The target is the 50S ribosomal protein L30e from Candidatus Thermoplasmatota.

Target sequence: MEEQELLRELRRAAESGRITIGLRTTRKALKRGELRLIIAASNCPDEELISKEEIEGVKVIRVSRRNTDLGAFIGKPFPVSVVGIVDPGNSKILQVAGVS

Starting nanobody, numbered sequentially along the chain: QVQLVESGGGLVQAGGSLRLSCAVSGRISSNYIMGWFRQAPGKEREFVAGISLSDDRTYVADSAKGRFTISRDNAKNSVYLQMDSLKPEDTALYYCAAFNPFYSDPEDNEDDIDYWGQGTQVTVSS

All structures and outcomes described here come from computation, and none has been measured.

The replacement Pro106→Gly, in the binder's CDR3, makes the modelled interaction weaker. The proline ring rests against target Phe78, whereas glycine hardly reaches it. Binder Tyr59 also leaves Phe78, and binder Tyr103 loses its backbone hydrogen bond to target Leu23, although a few contacts form elsewhere. Proline probably supplies both a nonpolar surface and stiffness to the loop. The starting design remains the current lead.

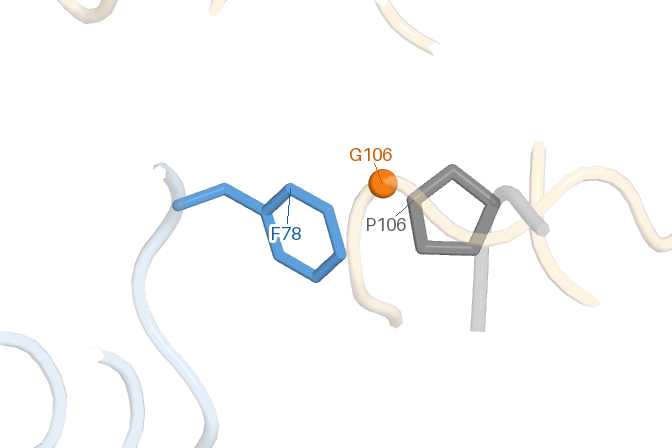
Pro106→Gly beside target Phe78, with the old side chain in gray, the new one in orange and target residues in blue. Each close-up shows one of several predicted models, with close polar atoms joined by dashes; the text follows the consensus of the predictions, so the two can differ.

With Pro101→Leu + Tyr103→His + Glu110→Arg, all in CDR3, predicted affinity falls. In the current lead, Pro101 lies against target Pro79, Tyr103 touches target Leu23 and pairs its backbone with those of Leu23 and Arg24, and Glu110 only grazes target Lys28. The variant cannot be placed reliably on the target, so its new contacts are unknown.

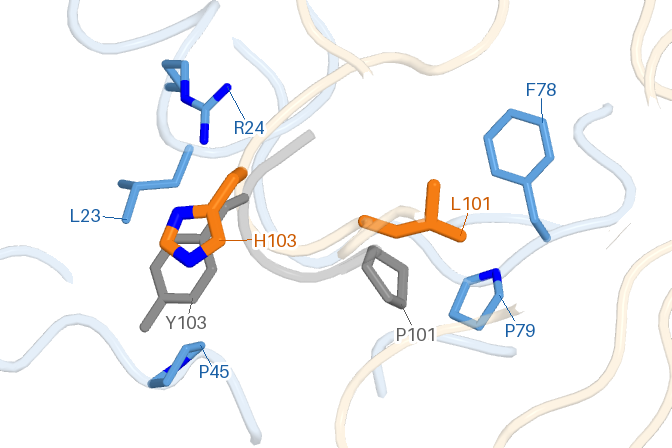
Tyr103→His and Pro101→Leu with target Leu23, Arg24, Pro45, Phe78 and Pro79.

Phe102→Tyr + Tyr103→Phe + Glu107→Asn gives a much poorer predicted binder, again without a dependable bound structure. The original Phe102 sits against target Pro45 and Ser81, while Glu107 touches target Phe78 and forms a salt bridge with target Lys76. Neutral asparagine cannot keep that charge pairing, a plausible cost, but the aromatic replacements may also contribute.

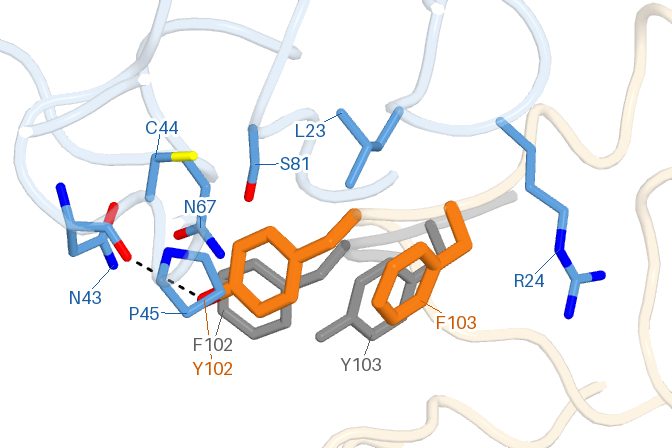
Phe102→Tyr and Tyr103→Phe among target Leu23, Arg24, Asn43, Pro45, Asn67 and Ser81.

The CDR3 combination Tyr103→Glu + Glu110→Thr + Asp112→Glu is disfavored by the calculation. Glu103 forms a salt bridge with target Arg24, and Glu112 reaches target Lys28 for another while keeping a backbone hydrogen bond to Arg24. However, position 103 gives up its packing and backbone bond with target Leu23, and Thr110 makes no lasting contact. The added charge pairs apparently do not repay what is lost.

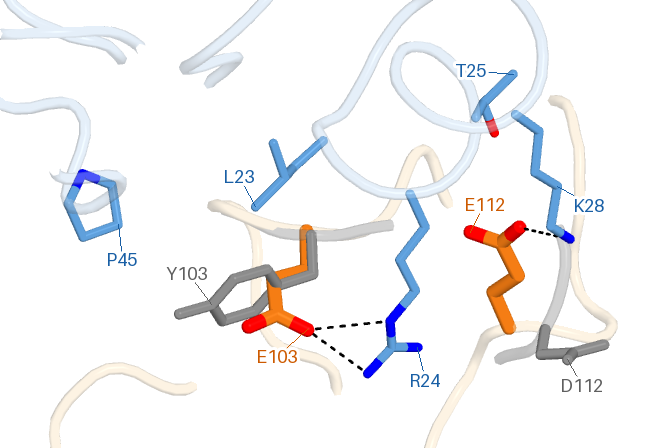
Tyr103→Glu and Asp112→Glu near target Leu23, Arg24, Thr25, Lys28 and Pro45.

Ser104→Trp reduces predicted binding. The small CDR3 serine hydrogen-bonds to target Arg24, but tryptophan lies against target Phe78 instead, and the binder shifts on the target. Binder Phe102 and Tyr103 both lose their backbone bonds to target Leu23. The large ring seems to gain its contact at the expense of the loop's alignment.

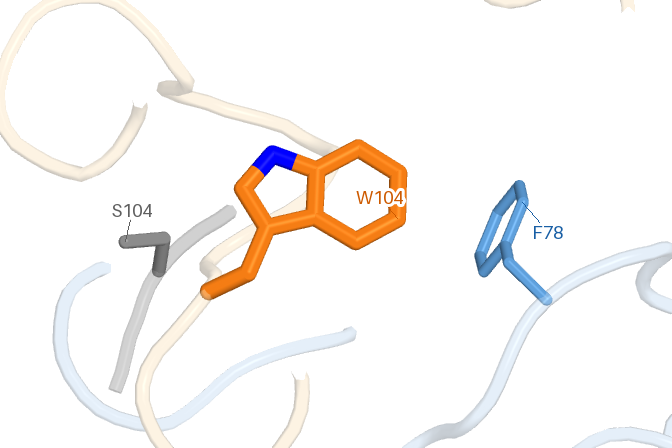
Ser104→Trp beside target Phe78, with the old binder superimposed on the new pose.

For Arg57→Asn + Tyr103→Gly + Glu107→Pro, the modelled interaction gets far weaker. These replacements shorten a CDR2 side chain that touches target Thr68, remove the ring lying against target Leu23 and eliminate the charge paired with target Lys76. Glycine and proline may also reshape CDR3. No trustworthy complex emerges, and the loss cannot be assigned to any one change.

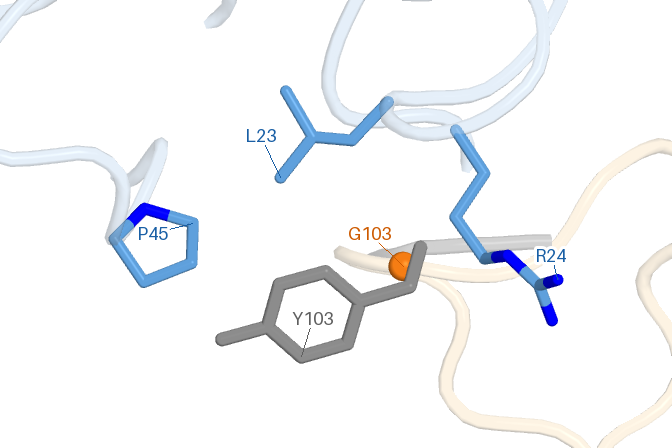
Tyr103→Gly with target Leu23, Arg24 and Pro45.

Asp105→Glu lengthens a CDR3 side chain by one methylene group, and predicted affinity falls. Aspartate touches target Ile21, while glutamate extends to Gly22 and Phe78 as well. Meanwhile, binder Phe102 and Tyr103 lose their backbone bonds to target Leu23. Since the charge is the same, the extra length is the likely difficulty.

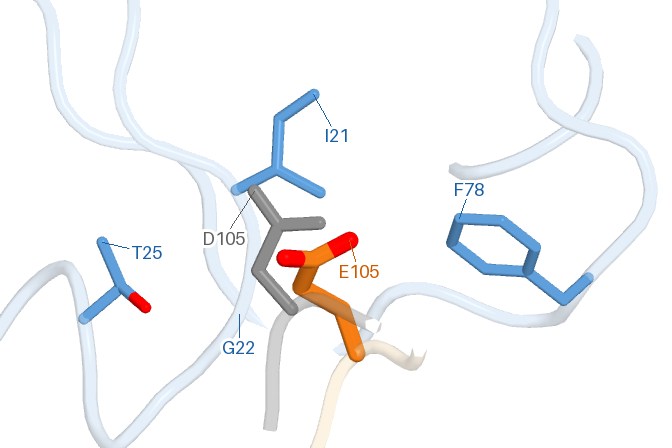
Asp105→Glu with target Ile21, Gly22, Thr25 and Phe78.

With Pro101→Glu + Phe102→Tyr + Glu107→Asp, the modelled interaction gets stronger. Glu101 keeps proline's contact with target Pro79 and adds a hydrogen bond to target Asn67. Tyr102 stays against target Pro45 and Ser81, with a backbone bond to Ser81 in place of the one to Leu23. Asp107 preserves the salt bridge to target Lys76 and the contact with Phe78, and binder Tyr103 now reaches target Pro45. Adding a polar contact while retaining the packing may explain the gain, though the individual contributions are unresolved. This variant becomes the current lead.

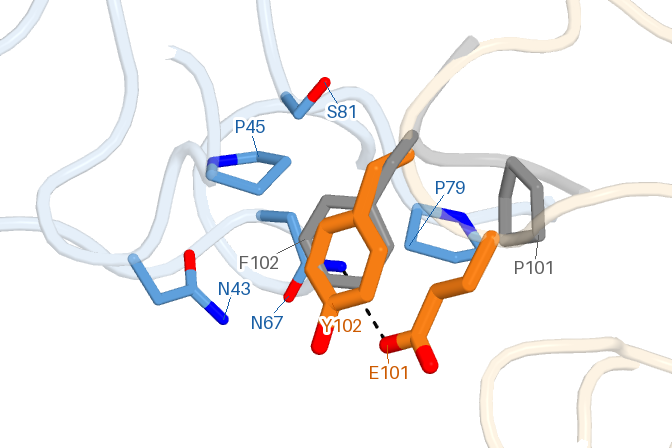
Phe102→Tyr and Pro101→Glu with target Asn43, Pro45, Asn67, Pro79 and Ser81.

On this new background, Asp105→Leu sharply reduces predicted binding. A nonpolar side chain might seem suited to target Ile21, yet leucine only brushes it, Gly22 and Phe78. Binder Glu101 loses its bond to target Asn67 and binder Tyr102 no longer packs against target Ser81. A new salt bridge from binder Asp111 to target Lys28 does not compensate. Leucine appears to unsettle the loop without finding a snug site.

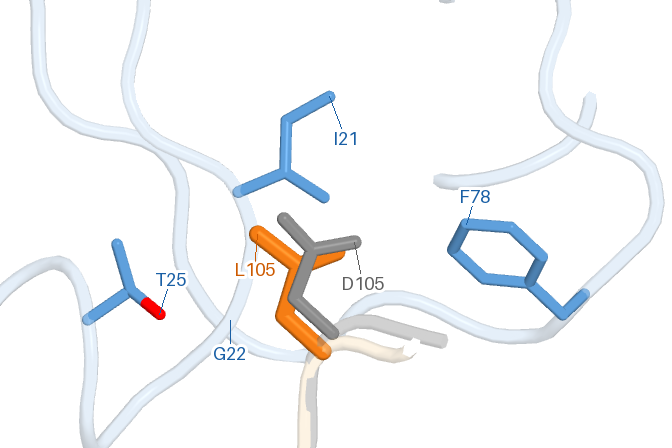
Asp105→Leu near target Ile21, Gly22, Thr25 and Phe78.

Tyr102→Ile + Tyr103→Arg is strongly disfavored by the calculation, which finds no convincing placement for it. The pair removes the rings that cover target Leu23, Pro45 and Ser81. It also introduces a positive charge near target Arg24, so lost packing and repulsion are both possible causes.

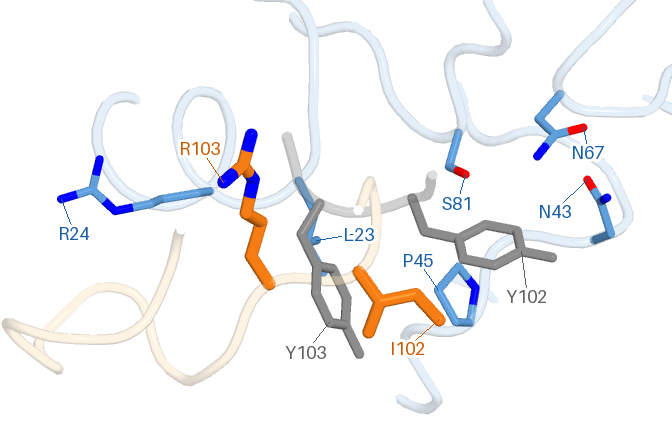
Tyr103→Arg and Tyr102→Ile with target Leu23, Arg24, Asn43, Pro45, Asn67 and Ser81.

Asp112→Tyr yields a poorer predicted binder. Aspartate lies against target Arg24 and makes a backbone hydrogen bond with it, whereas tyrosine has no persistent partner. The binder moves, gaining hydrogen bonds through its Ser104 and Asp105 but detaching Glu101 from target Asn67 and Pro79. An acidic residue presumably complements the arginine better than a bulky neutral ring does.

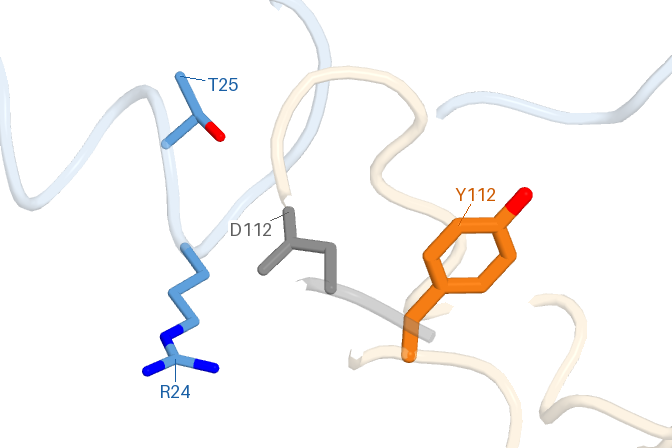
Asp112→Tyr near target Arg24 and Thr25.

After Pro106→Arg, predicted affinity falls steeply. A long, flexible, charged side chain replaces the compact ring against target Phe78, and the resulting complex is too uncertain to interpret. Together with the glycine variant, this suggests that proline's shape and backbone restraint are hard to replace.

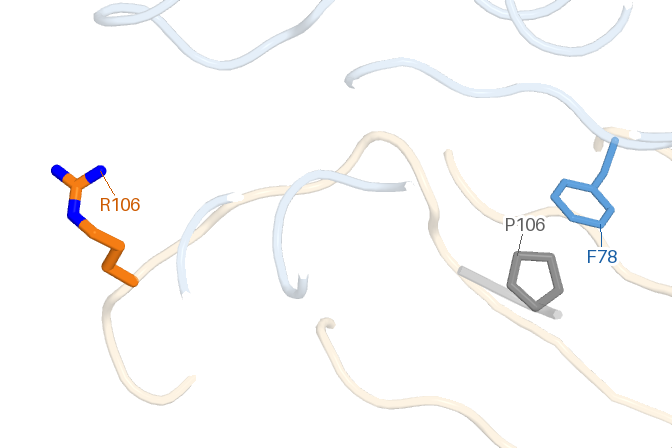
Pro106→Arg beside target Phe78, with the variant superimposed on the earlier design's pose.

Asp105→Lys reverses the charge at this position, and the modelled interaction weakens. Lysine still touches target Ile21, and the only contact lost is the packing of binder Tyr102 on target Ser81. The contacts explain little here, although glutamate, leucine and lysine are all bulkier than aspartate.

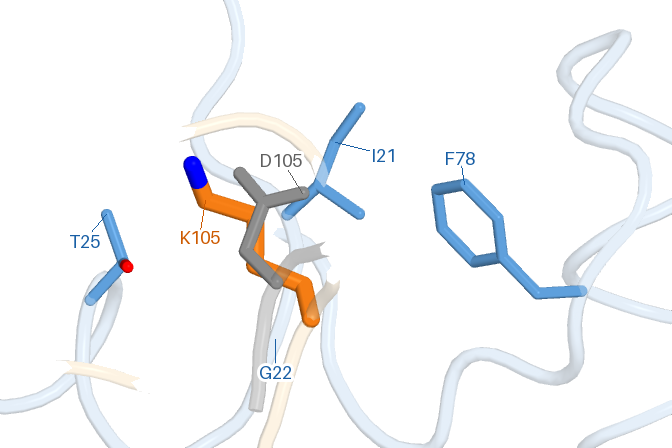
Asp105→Lys with target Ile21, Gly22, Thr25 and Phe78.

The pair Tyr102→His + Pro106→Tyr greatly reduces predicted binding. Locally, both replacements look reasonable: His102 touches target Asn43, Pro45 and Ser81 and hydrogen-bonds to Ser81 and the Leu23 backbone, while Tyr106 lies against target Phe78. But binder Tyr103 loses its backbone pairing with target Leu23 and Arg24, and binder Glu101 leaves target Pro79. Either replacement could be distorting the loop.

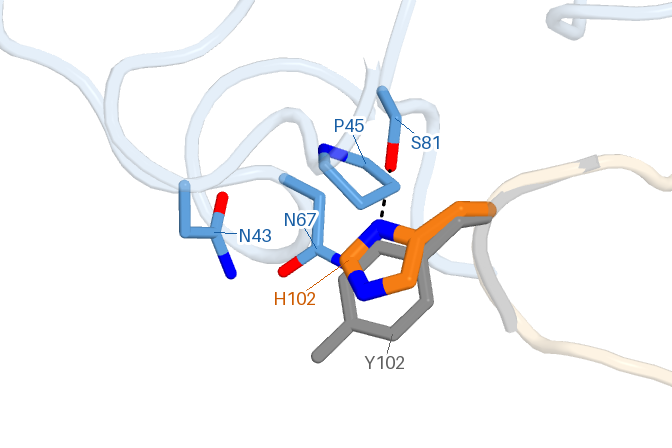
Tyr102→His among target Asn43, Pro45, Asn67 and Ser81.

Tyr103→Gln + Asp105→Leu + Asp108→Asn is a far poorer predicted binder. Gln103 retains the backbone pairing but no longer packs against target Arg24 or Pro45. Leu105 moves from target Ile21 to Phe78, and Asn108 loses aspartate's faint contact with target Thr25. Binder Asp107 also leaves Phe78. Leu105 alone causes a large predicted loss, so it may account for much of this one.

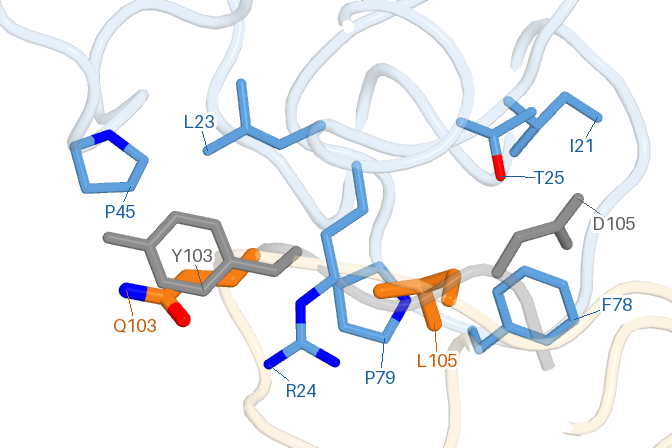
Tyr103→Gln and Asp105→Leu with target Ile21, Leu23, Arg24, Thr25, Pro45, Phe78 and Pro79.

Tyr103→Glu on its own leaves predicted binding essentially unchanged. Glutamate keeps the backbone bonds and packing with target Leu23 and Arg24, trading the Pro45 contact for a salt bridge to Arg24. Elsewhere, binder Arg57 gains a hydrogen bond to target Thr68, while binder Glu101 and Ser104 lose theirs to target Asn67 and Arg24. Gains and losses seem to balance, so a ring is not indispensable here. The current lead keeps tyrosine.

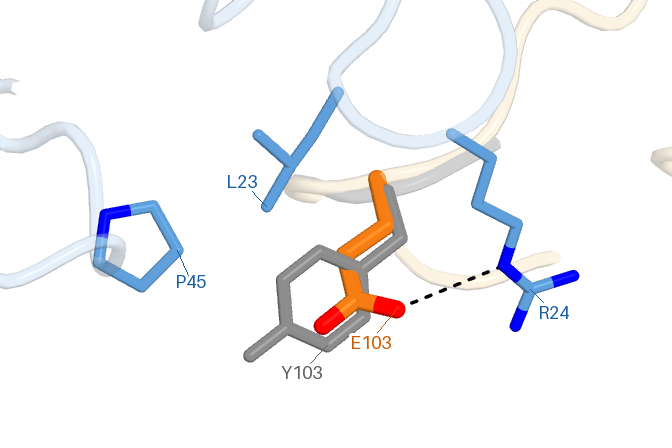
Tyr103→Glu beside target Leu23, Arg24 and Pro45.

With Asp105→Asn + Asn109→Pro, predicted affinity rises. Asparagine touches target Ile21 as aspartate does, offering nearly the same size without the charge. CDR3 position 109 has no stable target contact before or after, so proline may act by stiffening the loop. Binder Asp107 now also packs against target Lys76, while binder Asp112 loses its backbone bond to target Arg24. Neither replacement is tested alone, and both pass into the current lead.

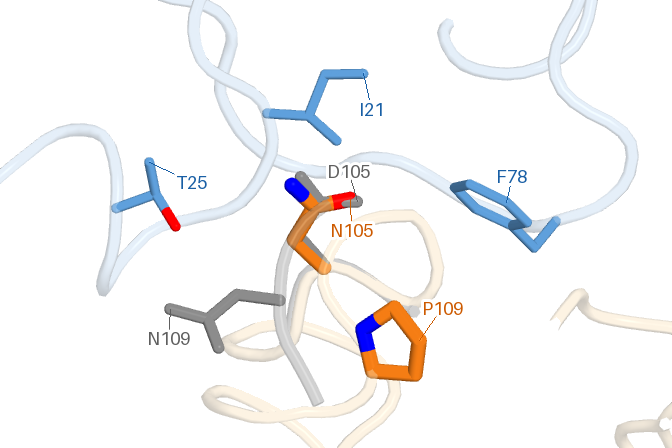
Asp105→Asn and Asn109→Pro with target Ile21, Thr25 and Phe78.

Asn31→Asp, in CDR1, is favored by the calculation. Neither residue makes a sustained contact with the target, but binder Tyr102 gains a backbone hydrogen bond to target Leu23. An indirect effect on loop position or overall charge is possible, though the contacts do not reveal the cause. The current lead now includes Asp31.

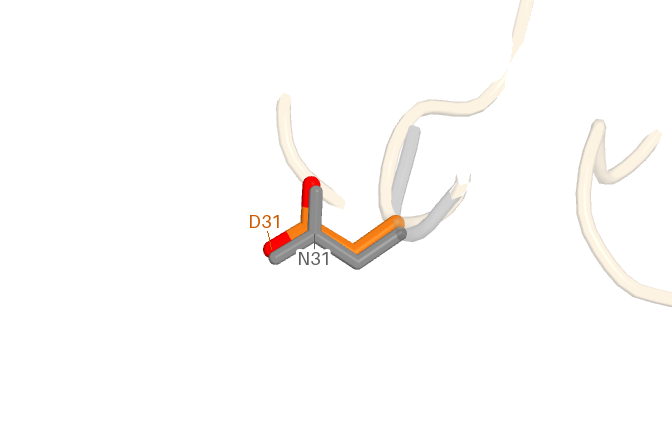
Asn31→Asp, with no target residue near enough to be shown.

Tyr59→Arg, in CDR2, makes the modelled interaction much weaker. Tyrosine spreads across target Pro77, Phe78 and Pro79 and hydrogen-bonds to target Thr68, whereas arginine keeps only the Pro77 contact. Binder Tyr102 also loses its Leu23 bond and its packing on Ser81. A flat ring with a polar tip probably matches this largely nonpolar patch better than a flexible charged chain.

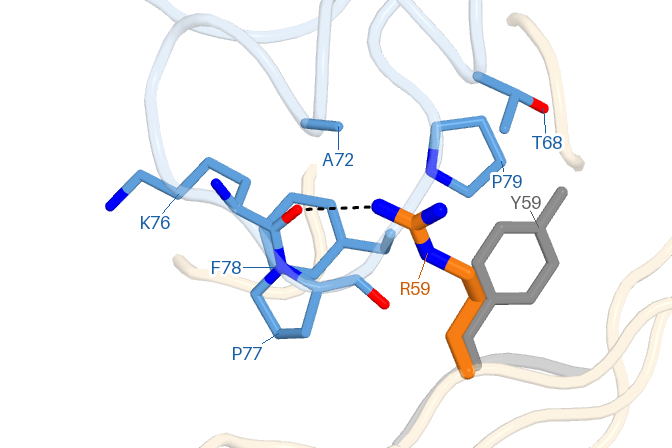
Tyr59→Arg with target Thr68, Ala72, Lys76, Pro77, Phe78 and Pro79.

The best design overall carries Asn31→Asp + Pro101→Glu + Phe102→Tyr + Asp105→Asn + Glu107→Asp + Asn109→Pro. It is a much better predicted binder than the starting nanobody, and its interface is modelled with confidence.

Final sequence: QVQLVESGGGLVQAGGSLRLSCAVSGRISSDYIMGWFRQAPGKEREFVAGISLSDDRTYVADSAKGRFTISRDNAKNSVYLQMDSLKPEDTALYYCAAFNEYYSNPDDPEDDIDYWGQGTQVTVSS

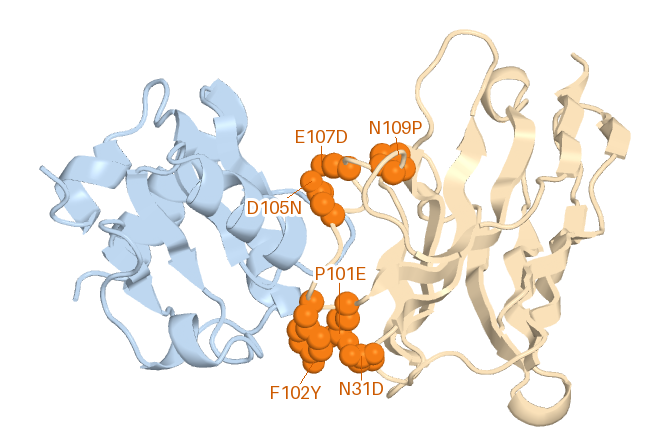
The whole final complex, with the target in pale blue, the binder in pale orange and side chains that differ from the start as orange spheres.

The predictions favor a binder that covers the target's Pro77–Phe78–Pro79 loop with rings and nonpolar side chains. Binder Tyr59 and Pro106 are especially sensitive to replacement, and Ile33, Phe47 and Ala61 complete this surface. The predictions also favor a CDR3 whose backbone pairs with target Leu23 and Arg24, with tyrosine at binder position 102 against target Pro45 and Ser81, and tyrosine or glutamate at 103.

Around this core, the favored designs place acidic side chains opposite the target's positive charges: binder Asp107 at Lys76, and binder Asp112 and Asp114 at Arg24. Binder Glu101 offers a hydrogen bond to target Asn67. Small polar residues suit binder positions 104 and 105, with serine toward target Arg24 and asparagine against target Ile21. Asp31 and Pro109 belong to the best design without steadily touching the target.

The calculations disfavor extra bulk at binder positions 104 and 105, tyrosine at 112, arginine at 59 and replacement of Pro106. They also caution against new contacts that come at the price of the loop's existing backbone bonds and packing.